The target is a GNAT family N-acetyltransferase from Pseudomonadota.

Target sequence: MTDYSCLLETPSVQVYQALRTGSGLSGKTDEAALRGLPNTLFAVQILHQSQPVGMGRVIGDGGCFFQVVDIAVLKAHQGKGLGKRIMGEILKYIEANVPESGYVSLIADGQAQDLYAQFGFVHTAPRSVGMAYRRPGEGA

Starting antibody Fv, numbered sequentially along each chain: VH: QVQLKESGPGLVAPSQSLSITCTVSGFSLTSYDVNWVRQPPGKGLEWLGMISDDGSLAYNSALKSRLSISKDNSKSQVFLKMNSLHTDDTARYYCARVMRLSLDYWGQGTTLTVSS VL: DIQMTQSPASLSASVGETVTITCRASGNEELLVAWYQQKQGKSPQLLVYYDSKLADGVPSRFSGSGSGTQYSLKINSLQPEDFGSYYCQHGDYAPSTFGGGTKLEIK

In silico complex, binder last:
Amino acid sequence: MTDYSCLLETPSVQVYQALRTGSGLSGKTDEAALRGLPNTLFAVQILHQSQPVGMGRVIGDGGCFFQVVDIAVLKAHQGKGLGKRIMGEILKYIEANVPESGYVSLIADGQAQDLYAQFGFVHTAPRSVGMAYRRPGEGA
Amino acid sequence: QVQLKESGPGLVAPSQSLSITCTVSGFSLTSYDVNWVRQPPGKGLEWLGMISDDGSLAYNSALKSRLSISKDNSKSQVFLKMNSLHTDDTARYYCARVMRLSLDYWGQGTTLTVSS
Amino acid sequence: DIQMTQSPASLSASVGETVTITCRASGNEELLVAWYQQKQGKSPQLLVYYDSKLADGVPSRFSGSGSGTQYSLKINSLQPEDFGSYYCQHGDYAPSTFGGGTKLEIK
């Protein structure tokens, strides 16, 4: 048994940035993180020897729409079931706090969709599809 | 459709080893965890261990020294091995799929009798 | 490891009655508990996941709930097919554990 534990607390900007980039996700600017993290509805961090090694967050309006974001585990700690542990904590939050008619969604990258499917997330296609705003001047 | 089926030796002598195979269909072992559960005659369910979609393992703490779980993703098979059998290991052995933190599909189980 | 203490161990009831079976988790963690029905000679079948969600095909007379470390399965208006054994289980993380079971018998 490894010494992993959960901390149900929004990460600091420094921890947040380290977990995003150390897990293979793109970084966020400090301004984006400083403005965004205080608006977190629920967060979990996974600790190993008191050091954060994984996280997950739920954002939204607290009633109608919720999004699961920032599911991240440091590369050295991947393959140990921590993503499932993070999703378990998120599902506890969802089942206790999302009211009737509340809509919970996420955008799954690559193989991460297999993780989310095991917790009951399904593709919304063909009834709906995800769309992302592309800033003017990007991607030519 | 999702199915799991256990097959094993039926009868084994004490001190020998058990090997049970769980053959699955309707889902990929790279996308779901599989748990092993046993039930002695007239008694309750006992969780034995699991193998995850990525190959991670966990075992019942009291039985850990005697258990080994493995799988062959290409053959859709999960294997349970148990060493140093006792008559107390007489039970029906199940494999089951994990979905939503619960066991949504179970095999029919296979009975192991440990007797001289 | 989390222990699941299930009660009662056995229960006699008549068709049409309402019964409640409980599980208590050791420790202080809230869990997402599942409930299983096992008819004699058959494999267990999932009834409830995430404390209170009914598995596909499970009649609405079954309901689950959880608060703190206490979890309950309630069966309203018992039918003849509801008699058998019931088990709670936590699968939040390994090692997973089952409750000791409740044998529900016809009176």
């Amino acid at each position: 048994m490894t010494d992993y534990s959960c901390l149900l607390e929004t990460p600091s900007v420094q921890v947040y940035q380290a977990l995003r980039t150390g897990s293979g996700l793109s970084g966020k600017t400090d301004e984006a993180a400083l403005r965004g993290l205080p608006n977190t509805l629920f967060a979990v961090q996974i600790l190993h020897q008191s050091q954060p090694v994984g996280m997950g967050r739920v954002i939204g309006d607290g009633g109608c729409f919720f999004q699961v974001v920032d599911i991240a585990v440091l590369k050295a700690h991947q393959g140990k079931g921590l993503g499932k542990r993070i999703m378990g904590e998120i599902l506890k939050y969802i089942e206790a706090n999302v009211p009737e008619s509340g809509y919970v969604s996420l955008i799954a990258d690559g193989q991460a969709q297999d993780l989310y499917a095991q917790f009951g997330f399904v593709h919304t296609a063909p009834r709906s599809v995800g769309m992302a705003y592309r800033r003017p001047g990007e991607g030519a | 459709q999702v199915q799991l089926k256990e097959s094993g030796p039926g009868l084994v002598a004490p001190s020998q080893s058990l090997s049970i195979t769980c053959t699955v269909s309707g889902f990929s072992l790279t996308s779901y965890d599989v748990n092993w559960v046993r039930q002695p005659p007239g008694k309750g369910l006992e969780w034995l261990g699991m193998i995850s979609d990525d190959g991670s393992l966990a075992y019942n703490s009291a039985l850990k020294s005697r258990l080994s779980i493995s799988k062959d993703n290409s053959k859709s098979q999960v294997f349970l091995k148990m060493n140093s059998l006792h008559t107390d290991d007489t039970a029906r052995y199940y494999c089951a799929r994990v979905m939503r933190l619960s066991l949504d599909y179970w095999g029919q189980g296979t009975t192991l009798t440990v007797s001289s | 490891d989390i222990q699941m203490t299930q009660s009662p161990a056995s229960l006699s009831a008549s068709v049409g009655e309402t019964v409640t079976i409980t599980c208590r988790a050791s420790g202080n963690e809230e869990l997402l508990v599942a409930w299983y029905q096992q008819k004699q000679g058959k494999s267990p079948q999932l009834l409830v996941y995430y404390d209170s969600k009914l598995a596909d095909g499970v009649p609405s007379r079954f309901s689950g709930s959880g608060s703190g470390t206490q979890y309950s399965l309630k069966i309203n208006s018992l039918q003849p097919e509801d008699f058998g054994s019931y088990y709670c289980q936590h699968g939040d993380y390994a090692p997973s554990t089952f409750g000791g079971g409740t044998k529900l018998e016809i009176k």

All structures and outcomes here come from computational prediction, and none has been measured in an assay.

## Candidate 1

This candidate has aspartate in place of heavy Ser52, tyrosine in place of heavy Met99 and arginine in place of light Tyr50. Ser52 grazes target Lys84, Met99 rests against target Gln118, and Tyr50 lies on target Leu91 and Glu95 while hydrogen-bonding to the Phe119 backbone. In terms of predicted binding, the set is a large step backward from the starting sequence. No reliable complex emerges, so the cause is unresolved.

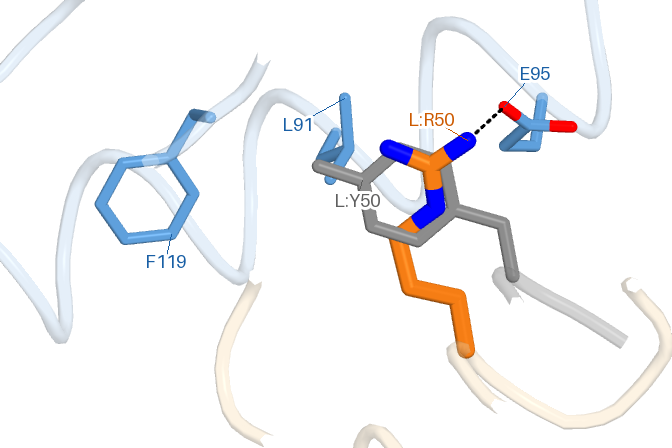
Arginine in place of light Tyr50 near target Leu91, Glu95 and Phe119, with the old side chain gray, the new one orange and target residues blue. The close-ups each come from a single predicted structure, whose polar contacts are dashed; the discussion ignores those that don't recur across predictions.

## Candidate 2

Valine replaces heavy Leu101, which touches target Phe119; leucine replaces light Tyr50; and glutamate replaces light Asp92, which forms a salt bridge with target Lys92. The combination seems strongly unfavorable to modelled binding. The antibody shifts position: Val101 still reaches target Phe119, but Leu50 retains only target Leu91, and Glu92 lies against target Arg85, near the like charge of Glu89. The lost tyrosine contacts and this repulsion may both contribute.

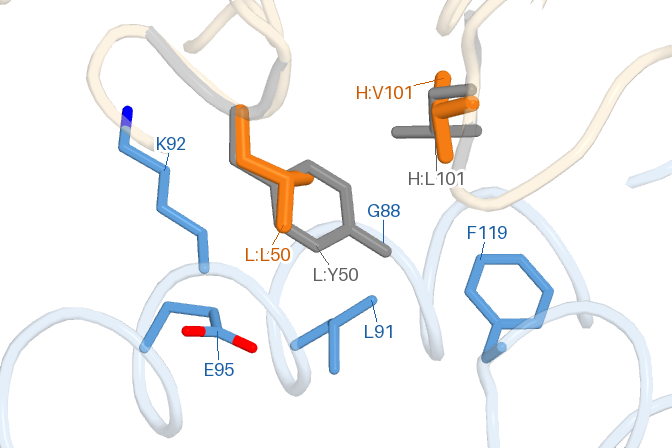
Leucine at light 50 and valine at heavy 101 near target Leu91, Glu95 and Phe119, with the old binder laid onto the new pose.

## Candidate 3

Isoleucine stands in place of heavy Ser31, which makes a backbone hydrogen bond to target Gln118. The variant is dropped, as it is predicted to bind far worse. The bond survives, Ile31 meets target Asp114, and the light chain gains contacts with target Arg85. These changes do not readily explain the loss, although a purely nonpolar group may sit poorly beside aspartate.

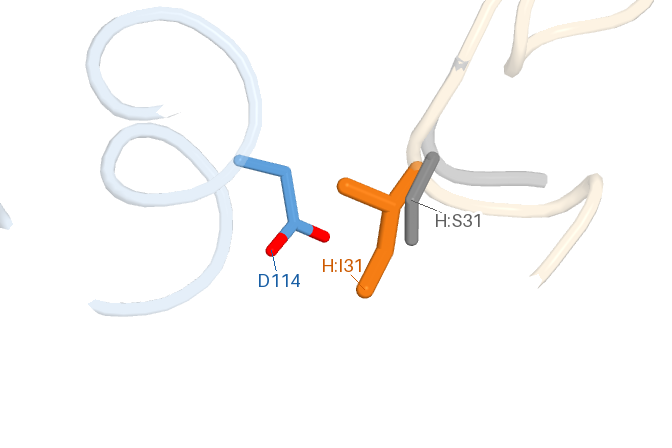
Isoleucine in place of heavy Ser31 beside target Asp114.

## Candidate 4

Asparagine replaces heavy Asp53, methionine heavy Leu101, and tryptophan light Leu32. Asp53 pairs with target Lys84 and hydrogen-bonds to Gln118, Leu101 contacts target Phe119, and Leu32 covers target Leu91 and Lys92. Owing to these replacements, the predicted complex weakens greatly. Met101 and Trp32 both extend to target Gly88, but Asn53 keeps only a hydrogen bond to target Lys84. The added contacts perhaps cannot compensate for the missing salt bridge.

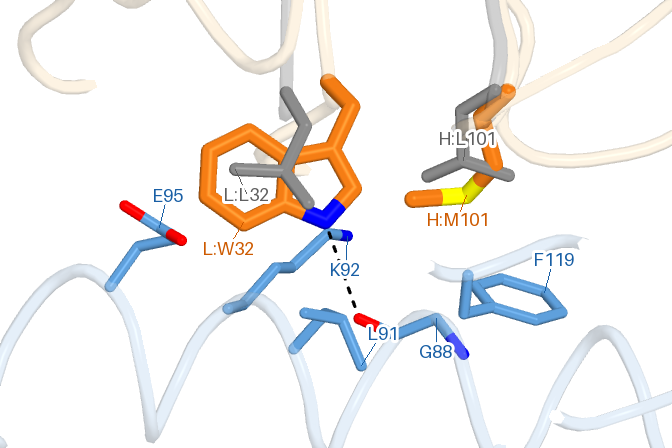
Tryptophan at light 32 and methionine at heavy 101 near target Gly88, Leu91, Lys92, Glu95 and Phe119.

## Candidate 5

Glycine in place of heavy Asp53 removes the side chain that links target Lys84 and Gln118. Predicted engagement with the target fades sharply, and no dependable pose remains. Because the replacement is made alone, it suggests that this carboxylate anchors the interface, though glycine may also loosen the loop.

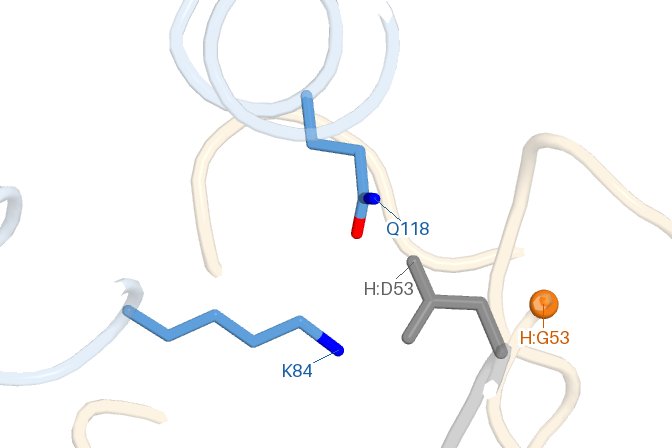
Glycine in place of heavy Asp53 near target Lys84 and Gln118.

## Candidate 6

Glycine replaces heavy Met99, which rests on target Gln118; proline replaces light Glu30, which has a backbone hydrogen bond to target Lys92; and arginine replaces light Pro95, which brushes target Met1. The computed result for binding is a large loss relative to the parent sequence. The antibody cannot be placed with confidence. Lost packing or altered loop shape could be responsible.

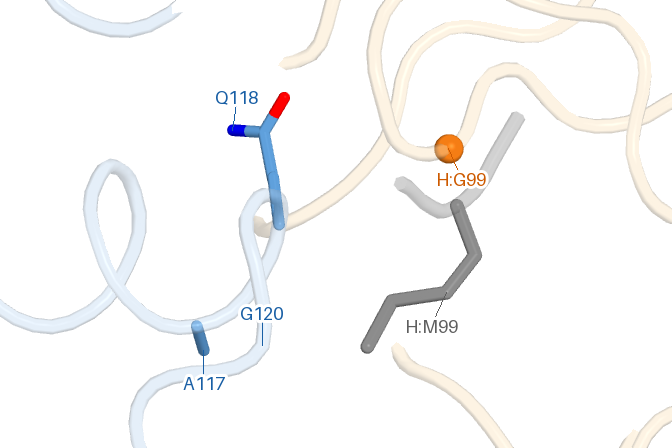
Glycine in place of heavy Met99 near target Ala117, Gln118 and Gly120.

## Candidate 7

Arginine takes the place of light Lys53, the salt-bridge partner of target Glu95. In terms of predicted binding, this is an improvement, and the candidate becomes the parent sequence. The salt bridge persists, and the longer side chain with its broad guanidinium group probably meets the carboxylate in a better geometry.

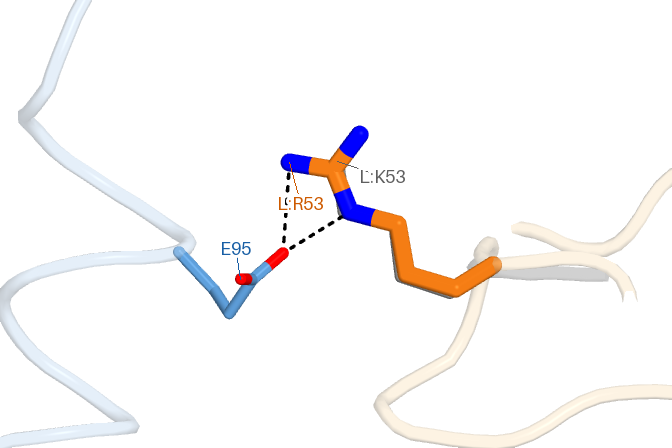
Arginine in place of light Lys53 beside target Glu95.

## Candidate 8

Proline in place of light Glu30, whose backbone bonds to target Lys92, is now tried alone. It seems inconsequential for predicted binding, and the parent sequence stands. The bond remains, and heavy Met99 additionally touches target Ala117. A bond made through the backbone carbonyl would not need the glutamate side chain, which may explain the tolerance.

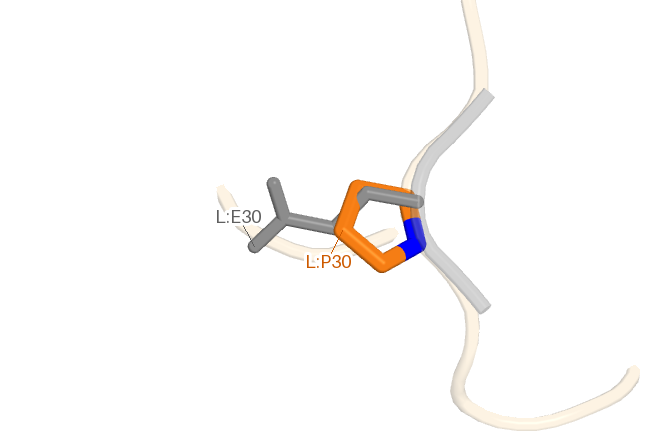
Proline in place of light Glu30, with no target residue close enough to be drawn.

## Candidate 9

Isoleucine replaces heavy Leu101, aspartate light Glu30, and glutamine light Tyr50. The original residues contact target Phe119, Lys92 and the Leu91–Glu95–Phe119 patch, respectively. This variant is discarded, with far worse predicted binding and no credible pose. Losing the aromatic ring is a plausible cause, but it is not isolated.

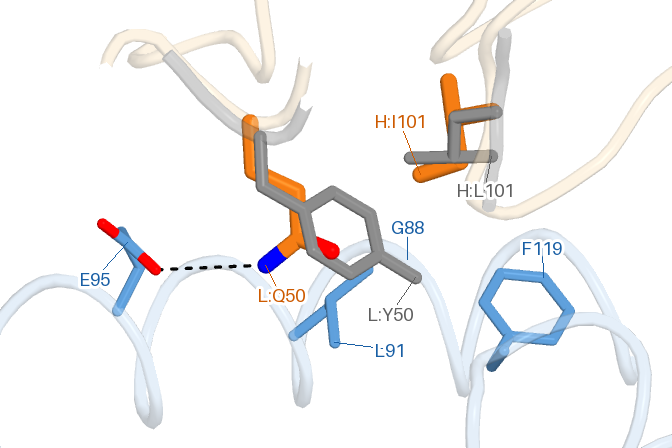
Glutamine at light 50 and isoleucine at heavy 101 near target Gly88, Leu91, Glu95 and Phe119.

## Candidate 10

Glutamate replaces heavy Asp54, which lies against target Gly79 in the starting design, and lysine replaces both heavy Arg100 and light Leu32. Arg100 bonds backbone to backbone with target Gln118 and covers Phe119 and Gly120, while Leu32 meets target Leu91, Lys92 and Glu95. With these changes the modelled complex weakens severely, and its arrangement becomes uncertain. A positive charge beside target Leu91 and Lys92 may be one liability.

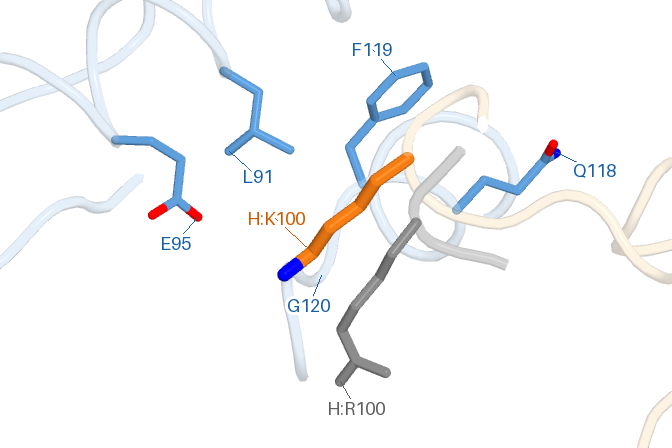
Lysine in place of heavy Arg100 near target Gln118, Phe119 and Gly120.

## Candidate 11

Isoleucine replaces heavy Ser56, which hydrogen-bonds to the target Gly79 backbone; leucine replaces heavy Met99, on target Gln118; and leucine replaces light Gly91, which has no consistent target contact. Predicted engagement intensifies, and all three pass into the parent sequence. Ile56 now lies against target Lys80, Leu99 retains target Gln118, and light Leu91 makes no lasting contact. Nonpolar packing along the lysine side chain may help, though no single replacement can be credited.

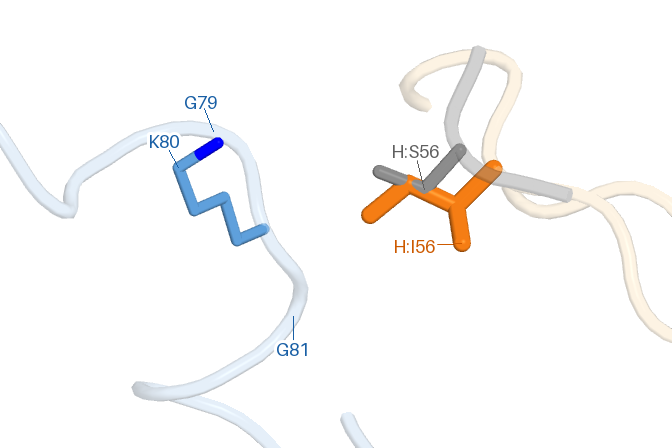
Isoleucine in place of heavy Ser56 beside target Gly79, Lys80 and Gly81.

## Candidate 12

Glutamate replaces heavy Asp53, lysine heavy Arg100, and aspartate light Leu31. The first two hold target Lys84 and the Gln118–Gly120 stretch, whereas Leu31 only skims target Lys92. The outcome for computed binding is a large loss. Glu53 preserves both aspartate interactions and Asp31 pairs with target Lys92, but Lys100 loses target Phe119. Hydrogen bonds from heavy Ser31, light Glu30 and light Tyr93 also disappear, suggesting that conserving charge does not ensure the same fit.

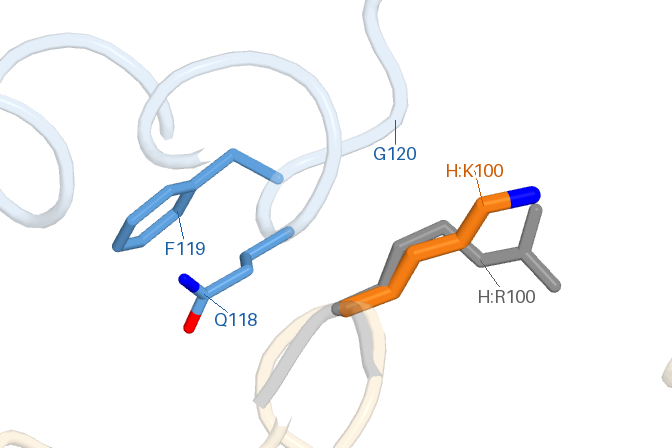
Lysine in place of heavy Arg100 beside target Gln118, Phe119 and Gly120.

## Candidate 13

Lysine replaces heavy Ser31, glutamate heavy Asp54, and proline light Glu30. In the parent sequence, Ser31 hydrogen-bonds to target Asp114 and Gln118, Asp54 has no stable contact, and Glu30 bonds to target Lys92. In terms of predicted binding, the set is an improvement, and it is carried forward. Lys31 lies against target Asp114, Glu54 grazes target Gly79, and the backbone bonds at heavy 31 and light 30 persist. Unlike isoleucine, lysine offers a charge complementary to the aspartate, which may help, although no salt bridge appears and its effect is not isolated.

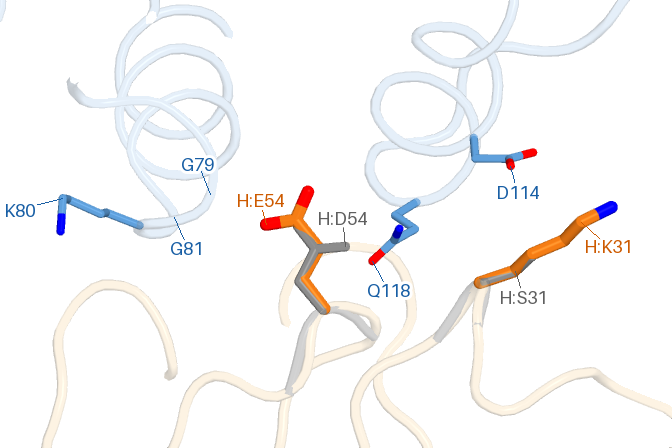
Lysine at heavy 31 and glutamate at heavy 54 near target Asp114, Gln118, Gly79 and Lys80.

## Candidate 14

Leucine stands in place of light Ala94, which makes no regular contact with the target. The replacement appears immaterial to predicted binding and is not retained. Leucine also finds no steady partner, which probably accounts for the indifference.

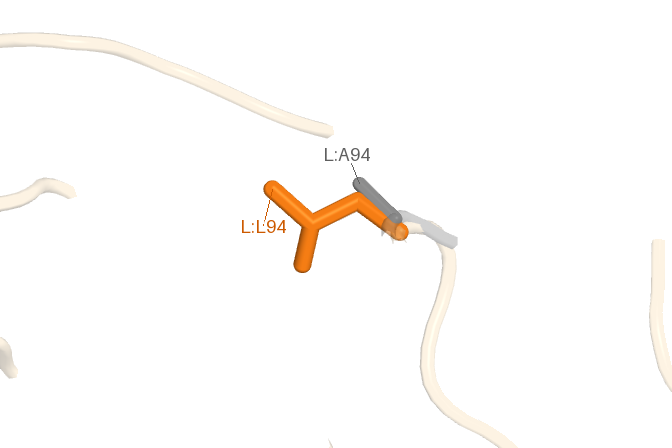
Leucine in place of light Ala94, with no target residue near enough to be drawn.

## Candidate 15

Tyrosine replaces heavy Arg100, which lies along target Gln118, Phe119 and Gly120. This variant is set aside because it is predicted to bind worse. Tyr100 keeps the backbone bond and packs against all three residues, so the contacts do not explain the decline. Together with the lysine-containing candidates, it hints that arginine itself is preferred.

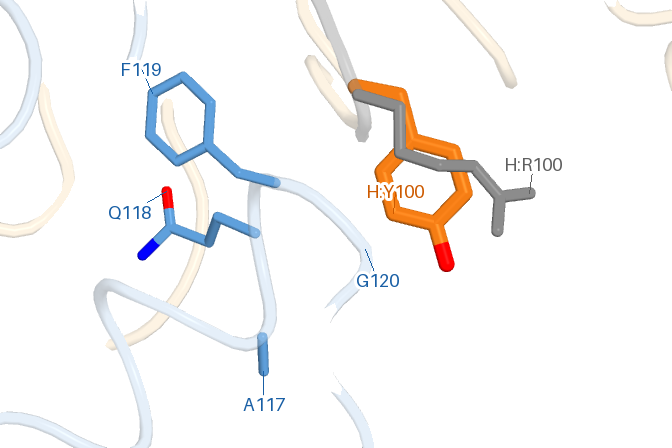
Tyrosine in place of heavy Arg100 near target Ala117, Gln118, Phe119 and Gly120.

## Candidate 16

Arginine replaces heavy Asp33, a salt-bridge partner of target Lys84. Valine replaces heavy Leu101 and phenylalanine light Tyr50, both of which contact target Phe119. Owing to these replacements, the predicted complex weakens drastically, leaving no trustworthy pose. Arginine would face a like charge, and phenylalanine lacks the hydroxyl for bonding to the target backbone, so either may contribute.

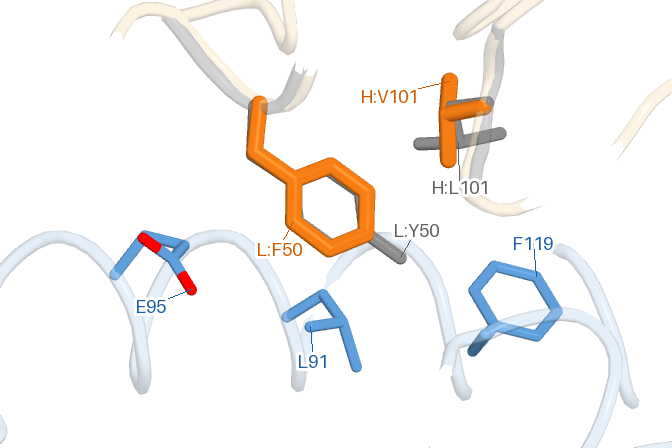
Phenylalanine at light 50 and valine at heavy 101 near target Leu91, Glu95 and Phe119, with the variant laid onto the earlier design's pose.

## The resulting design

Candidate 13 is the best overall, with a confidently modelled interface and far better predicted binding than the start. It carries heavy Lys31, Glu54, Ile56 and Leu99, and light Pro30, Arg53 and Leu91.

Final sequence: VH: QVQLKESGPGLVAPSQSLSITCTVSGFSLTKYDVNWVRQPPGKGLEWLGMISDEGILAYNSALKSRLSISKDNSKSQVFLKMNSLHTDDTARYYCARVLRLSLDYWGQGTTLTVSS VL: DIQMTQSPASLSASVGETVTITCRASGNEPLLVAWYQQKQGKSPQLLVYYDSRLADGVPSRFSGSGSGTQYSLKINSLQPEDFGSYYCQHLDYAPSTFGGGTKLEIK

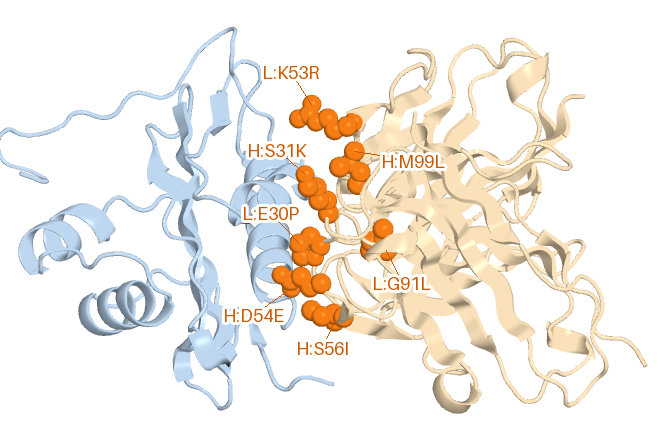
The whole final complex, with the target pale blue, the binder pale orange and side chains that differ from the start as orange spheres.

The predictions favor complementary charges facing the target's helical residues: aspartates at heavy 33 and 53 for Lys84, aspartate at light 92 for Lys92, and arginine at light 53 for Glu95. Around target Leu91 and Gln118–Gly120, they favor arginine at heavy 100, leucine at heavy 101 and light 32, and tyrosine at light 50. Heavy Asp53, heavy Arg100 and light Arg53 have the firmest support, since the others were changed only in combination.

At the margins, the predictions accommodate isoleucine at heavy 56 against target Lys80 and lysine at heavy 31 beside target Asp114, and light 30 and 94 tolerate change. They argue against isoleucine at heavy 31, removing the acids facing target Lys84, and replacing heavy Arg100 or light Tyr50, even where the new residue preserves many of the same contacts.